# Side-chain changes at the interface of a minibinder and YhjD

The starting design is a 68-residue minibinder that rests two helices and their connecting loop against its target, YhjD from Bacillus.

Target sequence: MPDIRSGTRDLIEKGLFLPMAAAILNRDLEALDSCPFKLKQPYKQLISCSLKLAQKDLSDVRKELRKRKIKIYEAERDEAFTLYICTINGYEEKHRYFNPRIREQVTALLEYYLSLATI

Starting design: SVEEQIKELEKDTKENIKIWTKKILKRLEEDEKNGKFNYLSKEDSLRRISLIFKKLFEFLAKQIIENA

Predicted structure:
Amino acid sequence: MPDIRSGTRDLIEKGLFLPMAAAILNRDLEALDSCPFKLKQPYKQLISCSLKLAQKDLSDVRKELRKRKIKIYEAERDEAFTLYICTINGYEEKHRYFNPRIREQVTALLEYYLSLATI
Amino acid sequence: SVEEQIKELEKDTKENIKIWTKKILKRLEEDEKNGKFNYLSKEDSLRRISLIFKKLFEFLAKQIIENA
């Protein structure tokens, strides 16, 4: 995940999956506020640090997508597959993902940022 | 003693895992009933919870040992 200048496919996938990982971390913070833990602060610090790292990378990815004039849209979704359409230099490409593979990618991002976070 | 403090931390961590896990799984069920796409499976969510608590347990246990 560290090289946002890798191929166009890698950039597009980061642009798709980083927002999902960030949304999950944000929901974790909201859920934590309602939990009756004795000591919430270390948990909040870990999750908040992970979220900030993911948001930083997402900001960089979005700037690069805009610079390359890449637009990505979710077109269709069912229980097994999700279809994304990318516009690159006036050409449309269809990217169809098996939903469990999307979940694997999002999970890998979450584990990556949790491993990088400092308390 | 250090051993007693670490055992208490482990007990507290296991209880916190139960509380957090219950809340996350309930949220996953609600999302499915409301037709929201879950970007994590139940298994992925449990794994993530375990990683969070493992990392925190190791950090806090290290603090107990270093302060002994």
């Amino acid at each position: 995940m560290p090289d946002i200048r890798s191929g166009t496919r890698d950039l597009i996938e980061k642009g798709l999956f980083l927002p999902m990982a960030a949304a999950i971390l944000n929901r974790d913070l909201e859920a934590l506020d309602s939990c009756p833990f004795k000591l919430k602060q270390p948990y909040k610090q870990l999750i908040s640090c992970s979220l900030k790292l993911a948001q930083k990378d997402l900001s960089d990815v979005r700037k690069e997508l805009r610079k390359r004039k890449i637009k990505i849209y979710e077109a269709e979704r069912d229980e097994a597959f999700t279809l994304y359409i990318c516009t690159i230099n006036g050409y449309e490409e269809k990217h169809r993902y098996f939903n469990p593979r999307i979940r694997e990618q999002v999970t890998a991002l979450l584990e990556y940022y949790l491993s990088l976070a400092t308390i | 003693s250090v051993e007693e403090q670490i055992k208490e931390l482990e007990k507290d961590t296991k209880e916190n895992i139960k509380i957090w896990t219950k809340k996350i799984l309930k949220r996953l069920e609600e999302d499915e009933k409301n037709g929201k796409f879950n970007y994590l499976s139940k298994e992925d969510s449990l794994r993530r919870i375990s990683l969070i608590f493992k990392k925190l347990f190791e950090f806090l246990a290290k603090q107990i040992i270093e302060n002994a």

The first helix lies along the target from R27 to F37. The loop reaches target M20, I24, R77 and R103, while the second helix covers target P42, Y43 and L46 and extends from T107 to I119. All structures and binding effects described here are computed, and none has been measured in a laboratory. Each mutant is built from and compared with the current lead, initially the starting design.

## 1. Y39D and D44E

Binder Y39, in the loop, touches target M20 and V106 and hydrogen-bonds to R77, while binder D44 hydrogen-bonds to target T107. With Y39D and D44E, the binder is expected to bind about as tightly, and the lead is unchanged. D39 makes little contact, but E44 forms a salt bridge with target R103, so a gain may offset a loss.

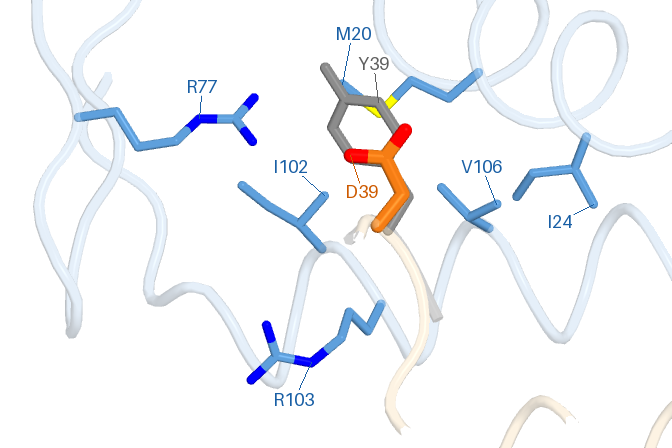
Y39D near target M20, R77 and R103, with the old side chain gray, the new one orange and target residues blue. Here and below, any dashes link polar atoms that lie close in one sampled model; the text counts only contacts that most of the models share.

## 2. N16I and K55M

Binder N16 touches target F37 and hydrogen-bonds to Y43. Binder K55 lies against target L46 and hydrogen-bonds to the backbone of L114, S115 and A117. Under N16I and K55M, predicted affinity goes down. Both new side chains touch the target, but neither can supply those hydrogen bonds, and either loss could be responsible.

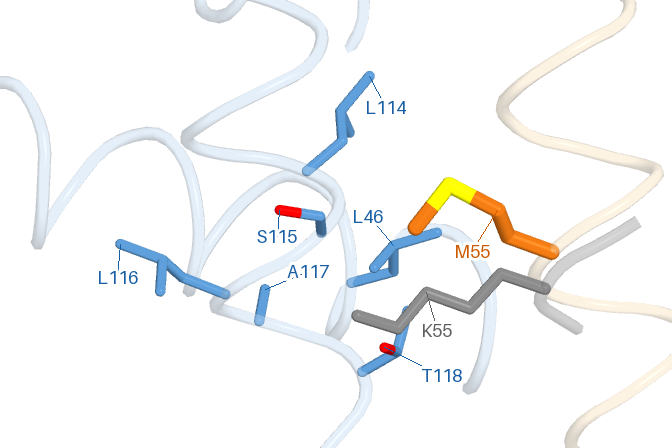
K55M beside target L46, L114, S115 and A117.

## 3. N16I and Y39D

Binder N16 and Y39 hydrogen-bond to target Y43 and R77, respectively. Once N16I and Y39D are introduced, the design is predicted to become a far weaker binder. It cannot be placed reliably on the target, perhaps because two separate anchors are disturbed at once.

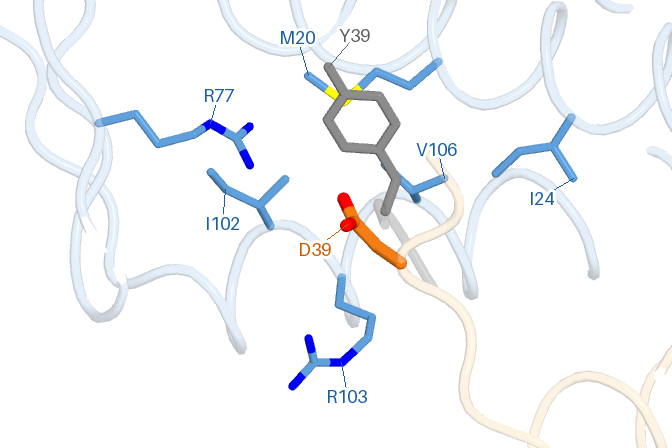
Y39D among target M20, I24, R77 and V106.

## 4. W20F

Binder W20, on the first helix, contacts target D28, A31, L32, C35, F37 and I47. In the modelled complex, W20F is a strongly affinity-enhancing change, and this mutant becomes the current lead. F20 retains only target D28, A31 and L32, while binder I52 now reaches target I47. The smaller ring probably fits this largely nonpolar site better and lets the neighboring helix settle.

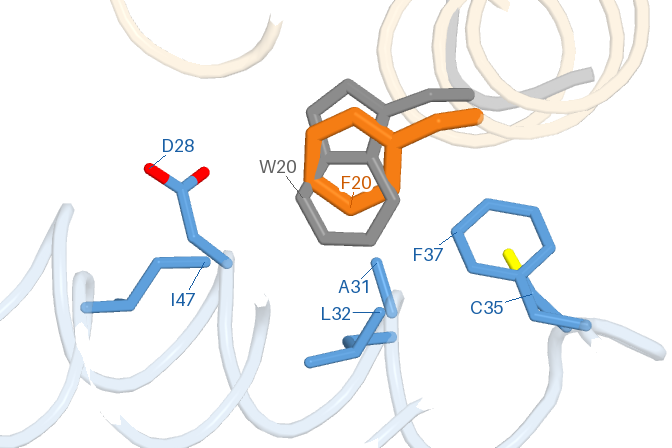
W20F among target D28, A31, L32 and I47.

## 5. Y39R

In the current lead, binder Y39 rests against target M20. Assuming the binder acquires Y39R, the complex is expected to be about as stable as before, and the change is not kept. R39 sits near the similarly positive target R77 without evident cost, suggesting that the aromatic ring is dispensable.

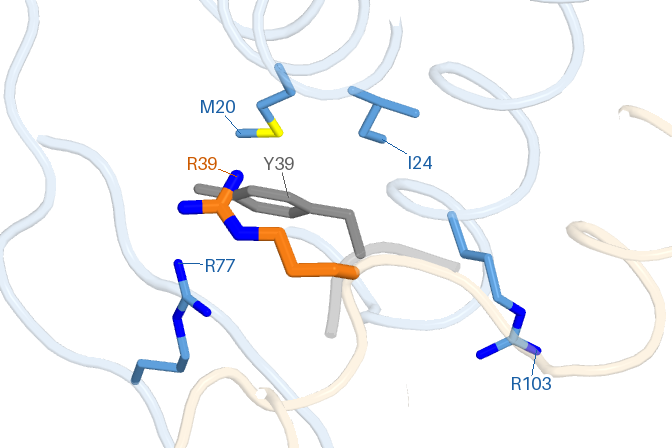
Y39R near target M20, R77 and R103.

## 6. F20D and L56P

Binder F20 contacts target D28, A31 and L32, and binder L56 covers target P42, Y43 and L46. With F20D and L56P, the binder is expected to bind far less tightly. No dependable bound arrangement emerges. Either change could explain this: aspartate brings negative charge toward target D28, and proline tends to break helices.

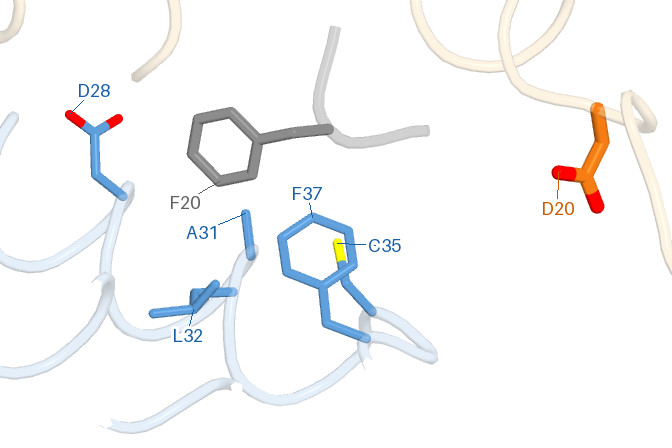
F20D, superimposed on the current lead's pose, near target D28, A31 and L32.

## 7. I19L and R47E

Binder I19 touches target C35, P36 and F37, and binder R47 forms a salt bridge with target E111. Under I19L and R47E, computed affinity holds roughly steady, and the lead stands. L19 keeps target P36 and F37, while E47 faces a like charge in target E111. The salt bridge therefore seems inessential.

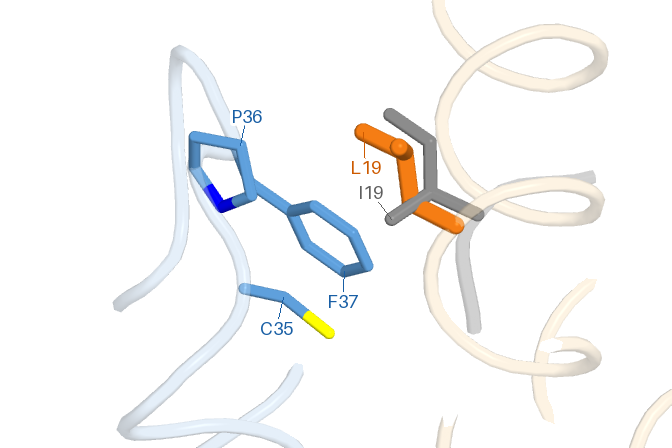
I19L against target C35, P36 and F37.

## 8. D44M and F53I

On the second helix, binder D44 grazes target R103 and T107, and binder F53 meets target F37 and Y43. Once D44M and F53I are introduced, the modelled binder is neither clearly tighter nor weaker, and neither change is retained. M44 lies against target R103, E104 and T107, possibly compensating for I53, which keeps only target Y43.

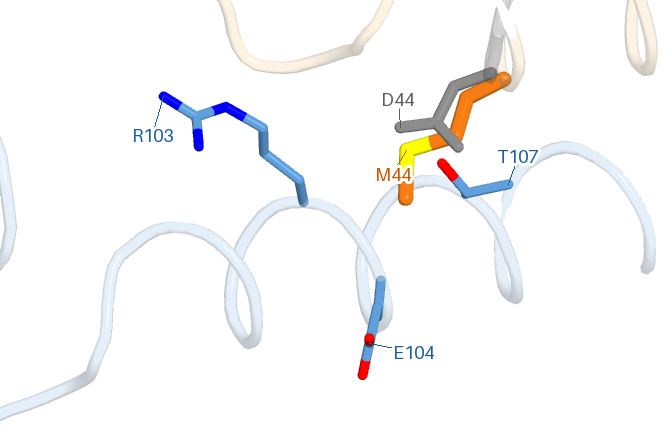
D44M beside target R103, E104 and T107.

## 9. Y39D

Binder Y39, which contacts target M20, now changes to aspartate alone. Y39D is predicted to be a strongly affinity-reducing change, leaving no well-defined bound position. Since arginine is tolerated, the likely problem is aspartate itself, a short, charged group beside nonpolar target M20 and I24. Mutant 1 accepts it alongside E44 and W20, so the penalty appears to depend on context.

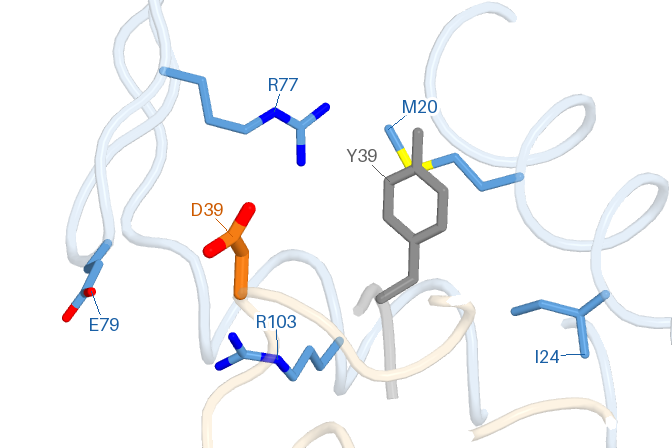
Y39D, superimposed on the current lead's pose, near target M20, I24, R77 and E79.

## 10. Y39A and F59K

Binder Y39 touches target M20, and binder F59 touches target I119. Assuming the binder acquires Y39A and F59K, the complex is predicted to be about as stable, so the lead remains. A39 makes only faint contact, while binder L40 gains target V106. K59 still lies against target I119 and hydrogen-bonds to its backbone. Neither ring appears essential.

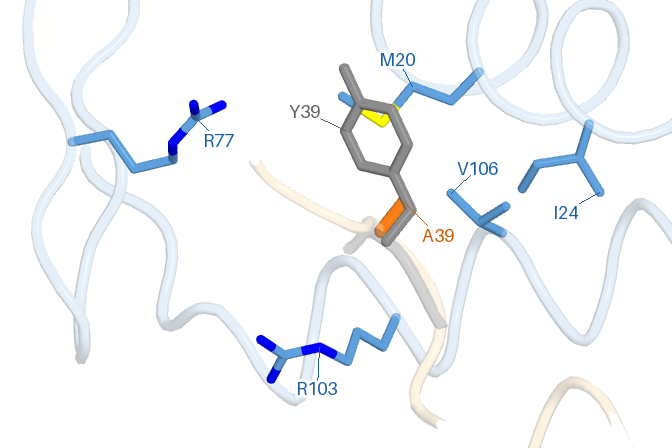
Y39A near target M20, I24, R103 and V106.

## 11. L51F and I52R

Binder L51 contacts target E111 and L114, and binder I52 sits among target L46, I47 and L114. With L51F and I52R, the binder is expected to bind much less tightly. F51 keeps the same partners. R52 forms a salt bridge with target D28 but leaves L46, and binder R47 and K55 lose target E111 and L46, respectively. Charge in a hydrophobic patch is the likelier cause, although I52R is not tested alone.

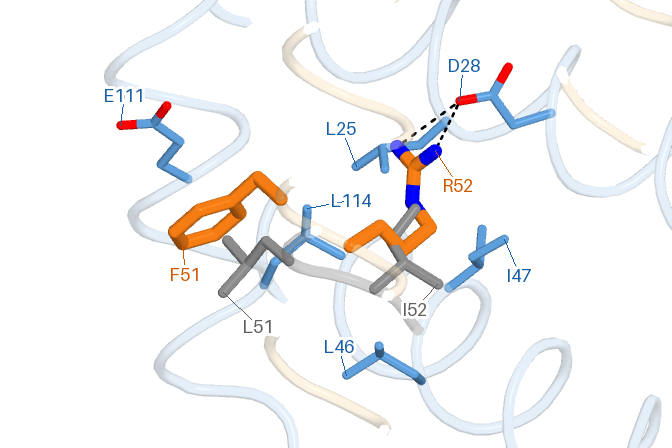
I52R and L51F among target D28, L46, I47, E111 and L114.

## 12. R27S and F37W

Binder R27 hydrogen-bonds to the backbone of target R27 and pairs with target E30. Binder F37, in the loop, touches target R77 and N99. Under R27S and F37W, predicted affinity stays about level, and neither is adopted. S27 hydrogen-bonds to target R27, and W37 adds target I102. Serine sheds both a salt bridge and a repulsion, which may cancel.

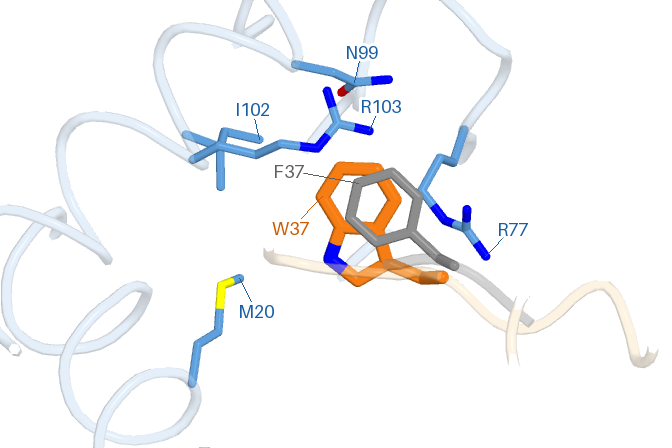
Binder F37W beside target R77, N99 and I102.

## 13. L51N

Binder L51 leans on target E111 and L114. Once L51N is introduced, the binder is predicted to be neither appreciably tighter nor weaker, and the lead is unchanged. N51 scarcely reaches target L114, and binder R47 and I52 lose target E111 and I47, respectively. Position 51 thus seems peripheral.

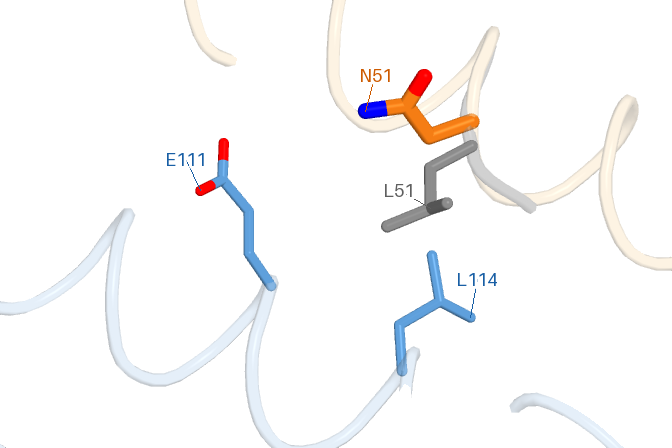
L51N near target E111 and L114.

## 14. I19V and I24Y

Binder I19 contacts target C35, P36 and F37, while binder I24 only brushes target D28 and A31. In the computed complex, I19V with I24Y is affinity-reducing. V19 keeps the same partners, whereas Y24 presses against target R27, D28 and A31. Binder R27 loses its hydrogen bond to the target backbone, and binder I52 loses target I47. Crowding by tyrosine is plausible, though valine may contribute.

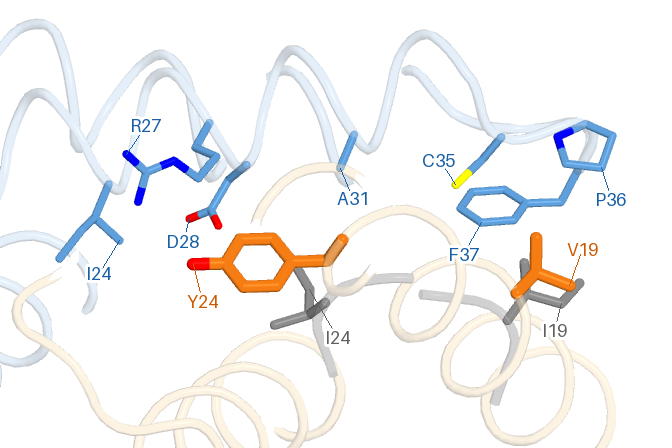
Binder I19V and I24Y along target R27, D28, A31, C35, P36 and F37.

## 15. D12E and D44G

Binder D12, on the first helix, has no persistent target contact, and binder D44 skims target R103 and T107. Assuming the binder acquires D12E and D44G, the complex is expected to be more stable, and this mutant becomes the current lead. E12 just reaches target K38 and L39, and G44 hardly meets target T107. Elsewhere, binder R47 gains a salt bridge with target E104, and binder L40 and K55 gain packing against target V106 and S115, respectively. The changed residues' own contacts explain little, so the benefit may be indirect.

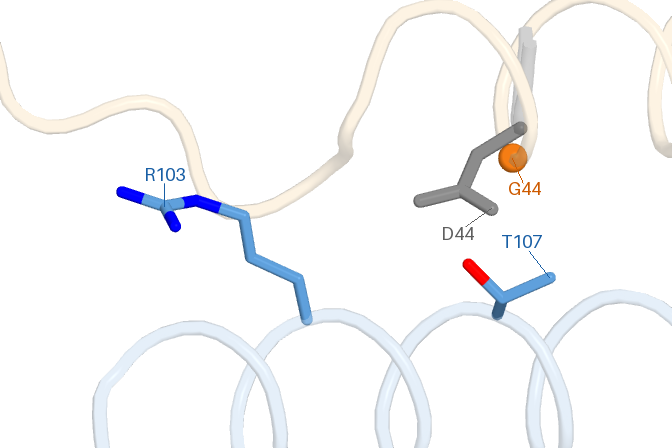
D44G near target R103 and T107.

## 16. L60M

Binder L60, on the second helix, touches target P42. With L60M, the binder is expected to bind about as tightly, and leucine stays. M60 adds target Y43, while binder N16 loses its hydrogen bond to that residue, possibly an even exchange.

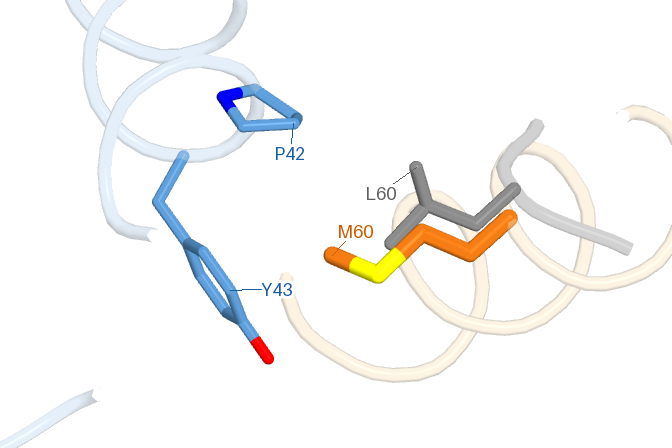
L60M beside target P42 and Y43.

## 17. F20I and F53I

Binder F20 sits against target D28, A31 and L32, and binder F53 against target F37 and Y43. Under F20I and F53I, predicted affinity falls sharply. I20 trades its former partners for target F37, and I53 keeps only target Y43. Because F53I is tolerated alongside D44M in mutant 8, losing the ring at position 20 is the more probable cause.

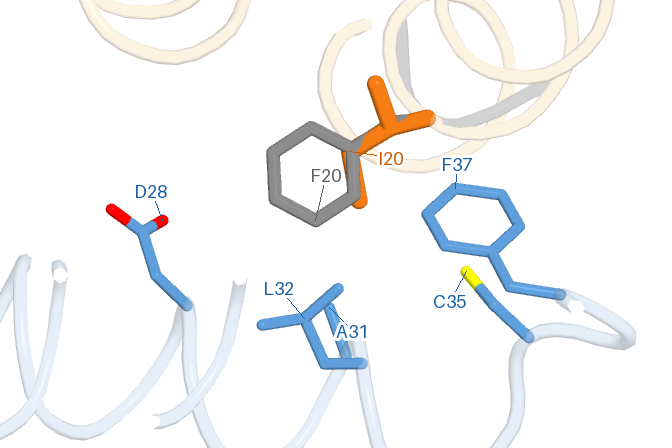
F20I among target D28, A31, L32 and F37.

## 18. R48V and L56V

Binder R48 contacts target I24, L110 and L114 and forms a salt bridge with D28. Binder L56 touches target P42, Y43, L46 and I119. Once R48V and L56V are introduced, the design is predicted to become a tighter binder, and both are kept. V48 retains only target L110, V56 retains target P42 and Y43, and binder Y39 gains target I24. These mostly reduced contacts do not explain the gain, although smaller side chains may let the second helix seat more comfortably.

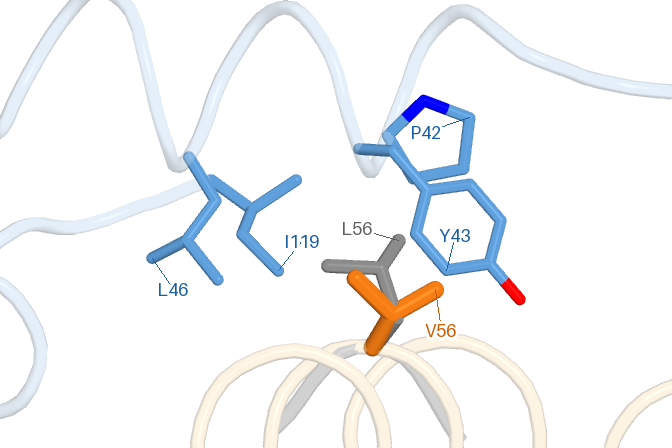
L56V near target P42, Y43, L46 and I119.

## The resulting design and the preferences of YhjD

The best design overall is mutant 18, which carries D12E, W20F, D44G, R48V and L56V. Its interface is modelled with confidence, and it is predicted to bind far more tightly than the starting design.

Final design: SVEEQIKELEKETKENIKIFTKKILKRLEEDEKNGKFNYLSKEGSLRVISLIFKKVFEFLAKQIIENA

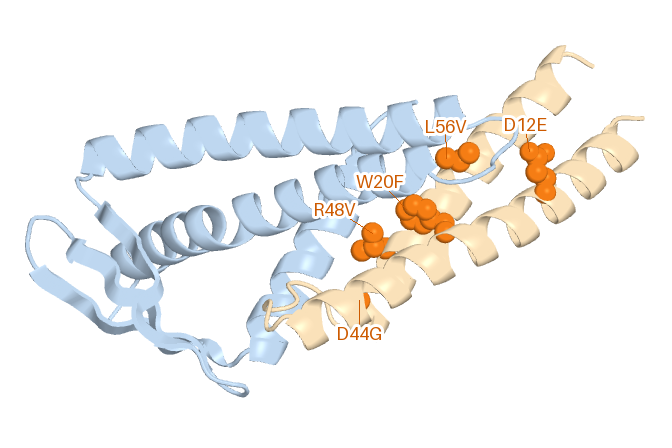
The whole final complex, with the target pale blue, the binder pale orange and side chains that differ from the start as orange spheres.

The predictions most clearly favor phenylalanine at binder position 20, against target D28, A31 and L32. Tryptophan does much worse, as do the paired mutants containing isoleucine or aspartate there. Less directly, they favor hydrophobic I52 against target L46, I47 and L114, lysine at 55 to bond with the target backbone, and retention of N16 beside target F37. Binder L40 holds the loop against target I24, V106 and L110, though it is never varied.

The computed results also favor valines at binder positions 48 and 56, and E12 with G44, each supported only as a pair. Binder positions 27, 37, 47, 51, 59 and 60 tolerate the alternatives tried, and position 39 accepts arginine or, alongside F59K, alanine.

The predictions argue against aspartate at binder position 39 in most settings tried and, on paired evidence, against charge at 20 or 52, proline at 56 and tyrosine at 24. Overall, they suggest that YhjD rewards well-fitted nonpolar side chains more than added bulk or additional contacts.